# Mutating a minibinder against an Arachis decarboxylase

The target is 2-oxo-4-hydroxy-4-carboxy-5-ureidoimidazoline decarboxylase from Arachis, or possibly one domain of it. The site is a mostly helical, hydrophobic patch bordered by loops and charged side chains.

Target sequence: MQEASPFSSLEHGISFARDLWFNNSSIRAWLGAFSAHRHIGTAISRAPTELISDLCQFGAKYRKKFGFEFVTITDARHSHKIMEEVKARCENNLLVELEFAAREEFYFIERRLTKLWERLSQEEFQEETEDLGEIVPDSLEEELMPSNSSDEVFWTGDKATMRSYDLNKTPDENQIE

Starting 63-residue minibinder: SEEKKKKYLKKMLKFYYTLQKELNEYAPDEKDPEYRKRLYEKLKKELPKYIDEMEEEYKKVNQ

A model of the two together, with the target as the first chain:
Amino acid sequence: MQEASPFSSLEHGISFARDLWFNNSSIRAWLGAFSAHRHIGTAISRAPTELISDLCQFGAKYRKKFGFEFVTITDARHSHKIMEEVKARCENNLLVELEFAAREEFYFIERRLTKLWERLSQEEFQEETEDLGEIVPDSLEEELMPSNSSDEVFWTGDKATMRSYDLNKTPDENQIE
Amino acid sequence: SEEKKKKYLKKMLKFYYTLQKELNEYAPDEKDPEYRKRLYEKLKKELPKYIDEMEEEYKKVNQ
Repeated sequence: MQEASPFSSLEHGISFARDLWFNNSSIRAWLGAFSAHRHIGTAISRAPTELISDLCQFGAKYRKKFGFEFVTITDARHSHKIMEEVKARCENNLLVELEFAAREEFYFIERRLTKLWERLSQEEFQEETEDLGEIVPDSLEEELMPSNSSDEVFWTGDKATMRSYDLNKTPDENQIE
Repeated sequence: SEEKKKKYLKKMLKFYYTLQKELNEYAPDEKDPEYRKRLYEKLKKELPKYIDEMEEEYKKVNQ
């Protein structure tokens, strides 16, 4: 395994990520990744009025049965398709659905890697050839910068500080015990 | 807080117990893709540790 790190090609990077995700990631890491998504909530916000109740109902059924967030590669604008997907996937047992969700999640990992690769390749190209002050509208990418924590937020609503001292900050009457 | 933690641990234990039961009931199939075989082996190795940890936490909360 003397391949360069970082990866020598996008295909090599995706292959490495696939192995890491499916073979070397913990169940807790999977559940954490799933919790970063709001696919049902986004679908509800875009749904025609007649679908909202069903999406809420099946979304709640899904969460109650499996204990993690519904993950789909289907675009949130396709509310009917998402509703049919939730209904069908509610029939899976936990093991089957856990595997399904992990496969859906890998699609997003792959997309993030592809975007990173493209950005790094563009920066390398700019350094070599571009000096004309081309507008890299890529200044817009700052809002898109892989706000690194955006997709890796774990369990709680508060982010980064949920480690040890997060408890001091909680305005909760419950004690650190 | 303590009640929320107790509810959380109870839900996670039910999740792990359900997963373990389904994994134990799964009959390997030669037609299964290789990634599924590796996934299920990984889960079999990990689940006992997660269950032990959660059961220990749950006992502490119920003291």

The binder lays two helices over target I27, W30, L31, L94 and L95, with salt bridges to target R28 and E99. None of these binders has been made or assayed, so all structures and outcomes are predictions. Each variant is built on and compared with the template, meaning the best design so far.

## 1. Y16F

Binder Y16, in helix 1, only grazes target I27 and R28. Once Y16F is made, the predicted interaction is undermined. The model cannot place this variant reliably, and such faint contacts don't explain why the hydroxyl matters.

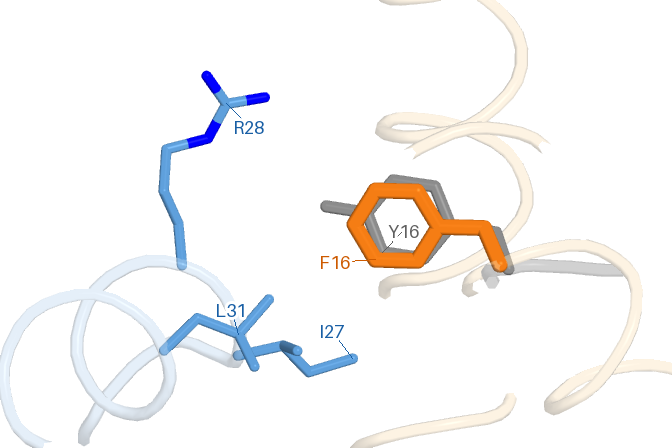
Y16F near target I27, R28 and L31, with the old side chain gray, the new one orange and target residues blue. Only one of the repeated predictions is pictured each time, with dashes for its possible hydrogen bonds; the text follows the consensus of the predictions, so the two can differ.

## 2. E22W

Binder E22, in helix 1, rests against target N93, L94 and L95 and hydrogen-bonds to the backbone of both leucines. Per the model, E22W probably impairs recognition severely. No dependable pose emerges, plausibly because a bulky indole cannot accept hydrogen bonds as the carboxylate does.

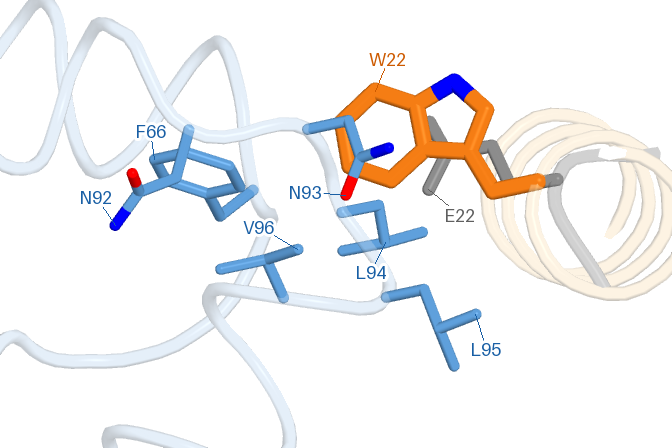
E22W beside target N93, L94 and L95.

## 3. F15Y

Binder F15, in helix 1, nestles among target L31, F68 and L94. Our model suggests that F15Y hinders recognition. The binder's placement becomes uncertain, perhaps because a hydroxyl is costly to bury among nonpolar side chains.

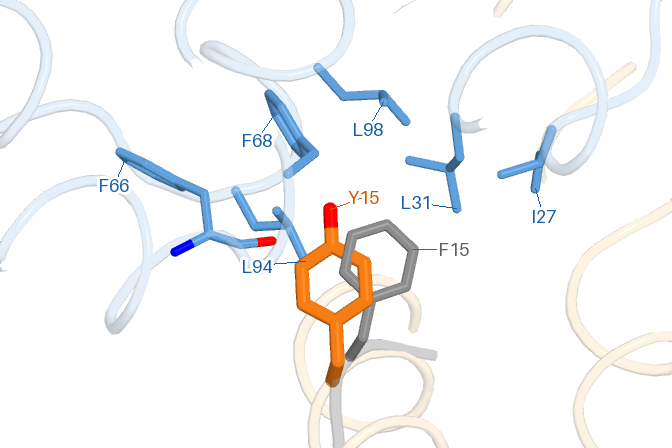
F15Y among target L31, F68 and L94.

## 4. E46N

Binder E46, in helix 2, hydrogen-bonds to the backbone of target I27. With E46N in place, the modelled interaction weakens.

Asparagine keeps no lasting contact and is probably too short to reach. Helix 1 picks up contacts with target I27, L31 and L98, but binder Y35 loses its hydrogen bond to target E99, and binder Y50 leaves target R28.

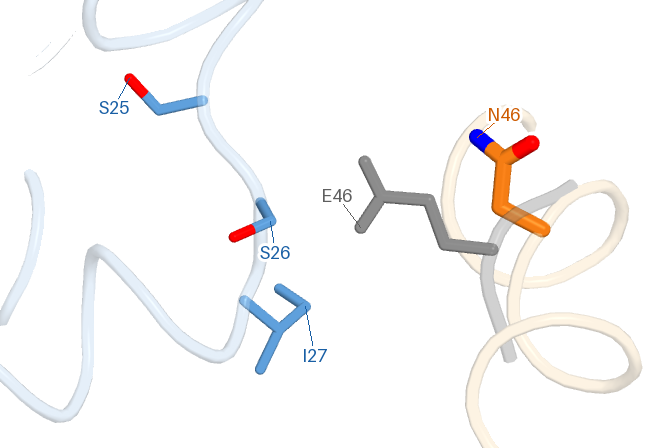
E46N near target S25, S26 and I27.

## 5. E22D

E22D shortens the binder side chain that touches target N93, L94 and L95, keeping its charge. Per the model, this probably enhances recognition greatly, and the variant becomes the template.

Aspartate retains the backbone hydrogen bonds to target L94 and L95 and still lies against N93 and L95. These leucines begin a helix, where free backbone NH groups suit a carboxylate, and a shorter side chain may hold it there at less entropic cost. Elsewhere, binder Y16 settles onto target I27, while binder E46 loses its bond to I27 and binder Y50 its contact with target R28.

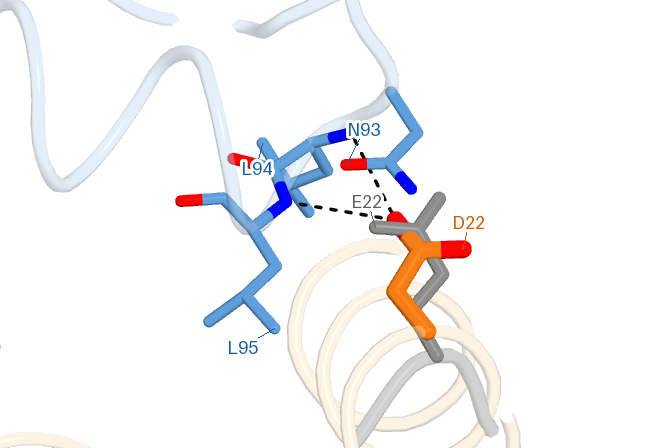
E22D beside target N93, L94 and L95.

## 6. R36H

Binder R36, in helix 2, forms a salt bridge with target E99 while sitting near the like-charged target R103. Our model suggests that R36H sharply hinders recognition. No reliable pose remains. Histidine is shorter and mostly neutral, so losing the bridge likely outweighs any relief from repulsion.

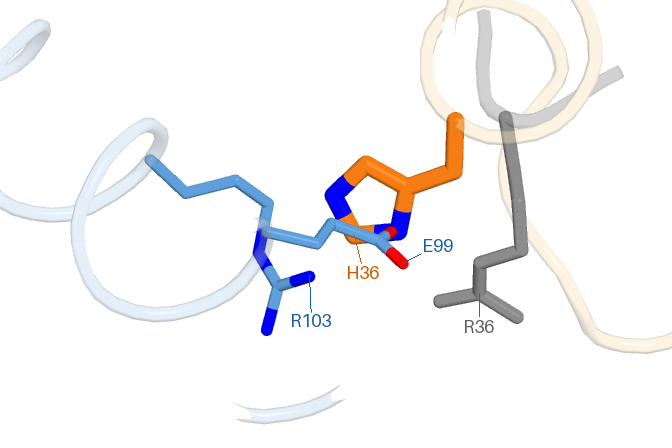
R36H near target E99 and R103.

## 7. L39A

Binder L39, in helix 2, presses against target W30 and E99. Once L39A is made, the predicted interaction is badly undermined. The model finds no convincing arrangement, presumably because a methyl group leaves a hydrophobic gap unfilled.

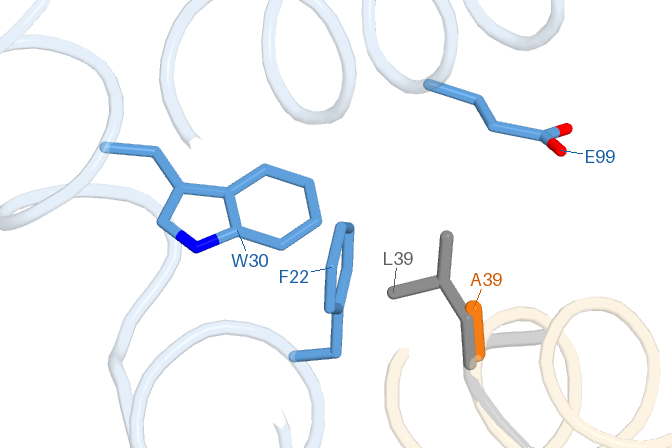
L39A near target F22, W30 and E99.

## 8. K42N

Binder K42, in helix 2, hydrogen-bonds to the backbone of target S25. Per the model, K42N probably leaves recognition intact. Asparagine bonds to the backbone of target N23 instead, apparently an even trade along the same loop. The template keeps lysine.

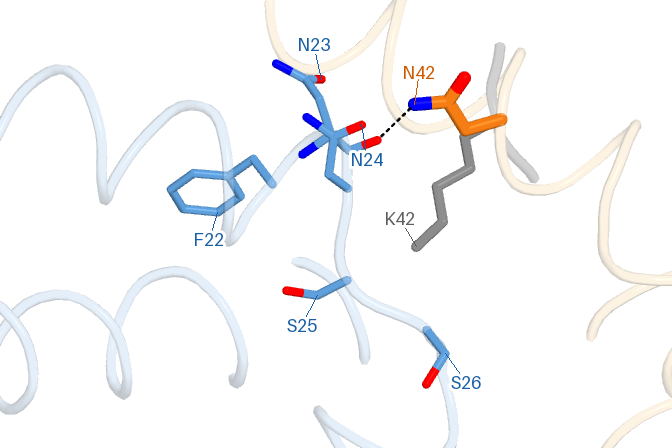
K42N beside target N23, N24 and S25.

## 9. Y40W

Binder Y40, in helix 2, leans on target L95 and hydrogen-bonds to target E99. Our model suggests that Y40W strongly hinders recognition. The complex has no well-defined pose. Tryptophan lacks the hydroxyl, and its wider ring may fit poorly.

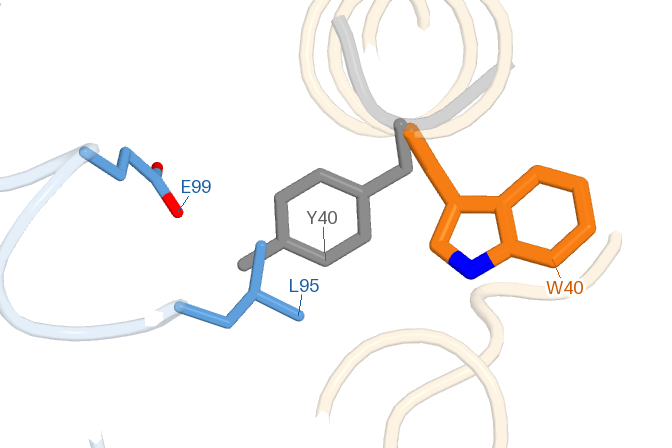
Y40W near target L95 and E99.

## 10. Y16F

Y16F now goes into the E22D template, where binder Y16 rests on target I27. Once the hydroxyl is removed, the computed interaction is much weaker. Phenylalanine still touches I27, but the binder shifts. The hydroxyl may help maintain its orientation, though the contacts don't show how.

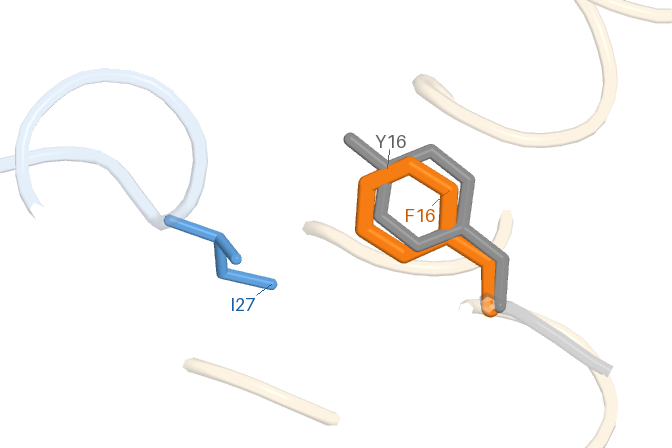
Y16F beside target I27.

## 11. L39F

L39F enlarges the binder side chain facing target W30 and E99. Per the model, it probably impairs recognition.

The ring keeps both partners and also reaches target L95 and L98. However, the binder moves, and its Y35 and Y40 lose their hydrogen bonds to target E99. Taken with L39A, this suggests a leucine-sized space, where extra bulk gains contact at the neighbours' expense.

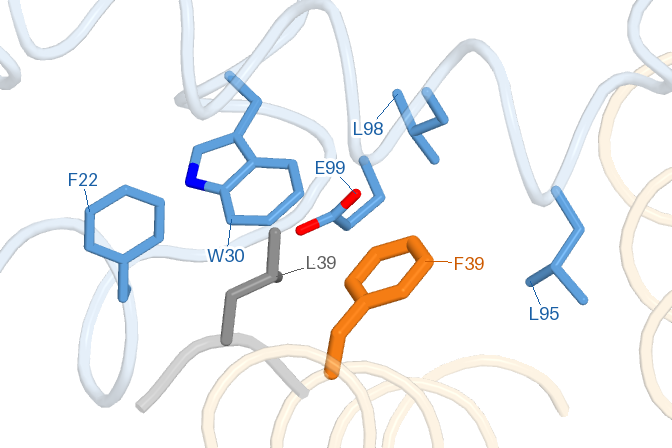
L39F among target W30, L95, L98 and E99.

## 12. D22A

Binder D22 touches target N93 and L95 and bonds to the backbone of L94 and L95. Our model suggests that D22A greatly hinders recognition. The binder has no trustworthy placement, consistent with alanine's side chain being unable to hydrogen-bond.

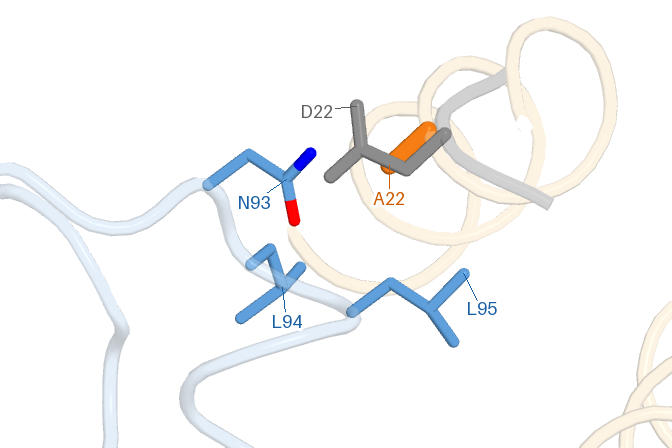
D22A beside target N93, L94 and L95.

## 13. D22S

D22S puts a hydroxyl in place of the binder carboxylate that engages the backbone of target L94 and L95. With this mutation, the predicted interaction is heavily undermined. The pose is again unresolved. Being small and polar seems insufficient, so aspartate's charge and reach probably both matter.

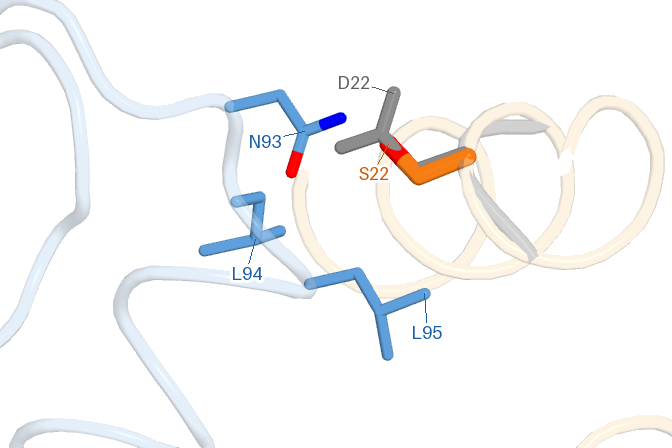
D22S beside target N93, L94 and L95.

## 14. L19Y

Binder L19, in helix 1, sits against target L94, L95 and L98. Per the model, L19Y probably enhances recognition, and it joins E22D in the template.

Tyrosine contacts target F66 and L94 and hydrogen-bonds to the F66 backbone. The binder repositions: its F15 leaves target L31, F68 and L94 for F66 and G67, and its Y26 meets target N93. The gain may come from pairing a hydrophobic ring with a polar anchor, although the rearrangement could also contribute.

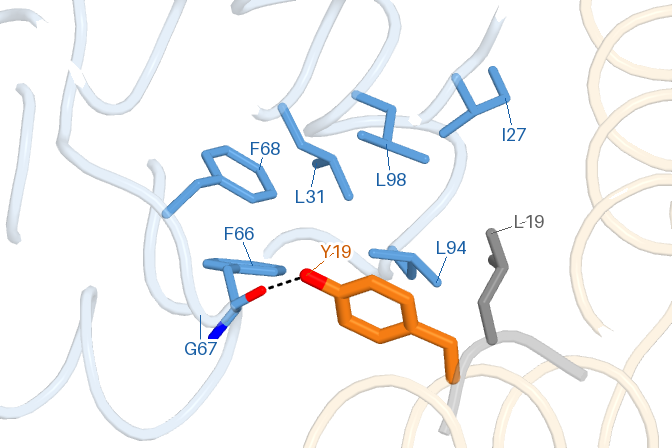
L19Y among target F66, G67, L94 and L98.

## 15. E53D

Binder E53, in helix 2, forms a salt bridge with target R28. Our model suggests that E53D does not appreciably affect recognition. The bridge survives, probably because the flexible arginine accommodates either acid. Binder Y50 gains contact with target I27, while binder Y26 loses target N93. The template keeps glutamate.

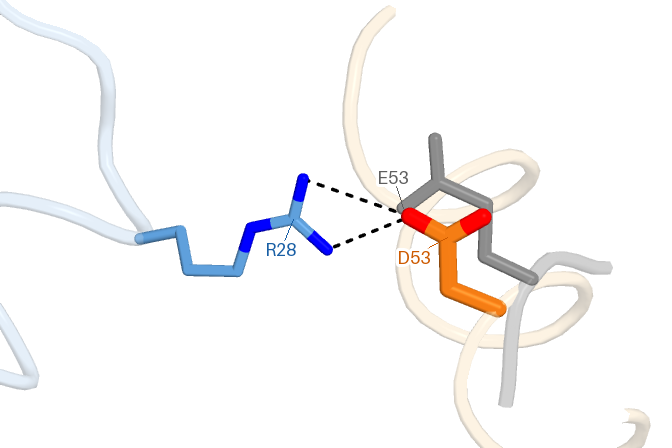
E53D beside target R28.

## 16. K10R

Binder K10, in helix 1, has no persistent contact with the target. Once K10R is made, the predicted interaction stays about as in the template. Arginine makes no lasting contact either and carries the same charge, which likely explains the tie. The mutation is not carried forward.

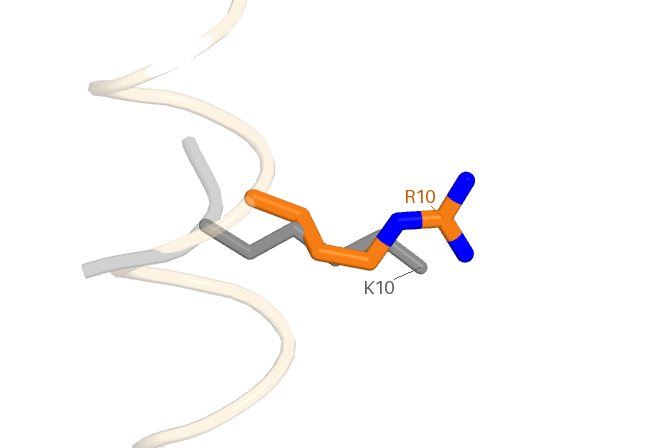
K10R, with no target residue close enough to draw.

## What this target wants

The best design is L19Y+E22D, which has a confidently modelled interface and is predicted to bind far better than the start.

Final sequence: SEEKKKKYLKKMLKFYYTYQKDLNEYAPDEKDPEYRKRLYEKLKKELPKYIDEMEEEYKKVNQ

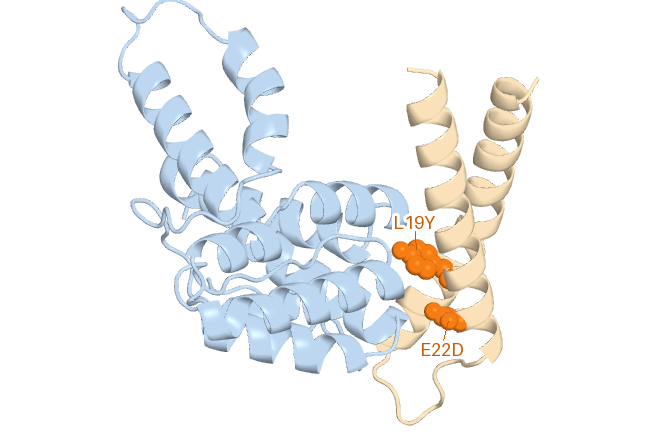
The final complex, with the target pale blue, the binder pale orange and the L19Y+E22D side chains as orange spheres.

On binder helix 1, the predictions favor tyrosine at 19, reaching the backbone of target F66, and aspartate at 22. Aspartate beats glutamate, while alanine, serine and tryptophan all fare very poorly. Those comparisons precede L19Y, however. In the final model, binder D22 is no longer among the contacts, and binder Y26 bonds to the backbone of target L94. In the earlier templates, the predictions also favor phenylalanine at 15 and tyrosine at 16, so avoid treating those rings as interchangeable.

On binder helix 2, they favor arginine at 36 for target E99, leucine at 39 against target W30, and tyrosine at 40 against target L95. Glutamate is preferred to asparagine at 46, by the backbone of target I27. Avoid shrinking or enlarging 39, widening 40, or giving up the salt bridge at 36.

The model is more permissive at the remaining binder positions tried, accepting lysine or asparagine at 42, either acid at 53, and lysine or arginine at 10.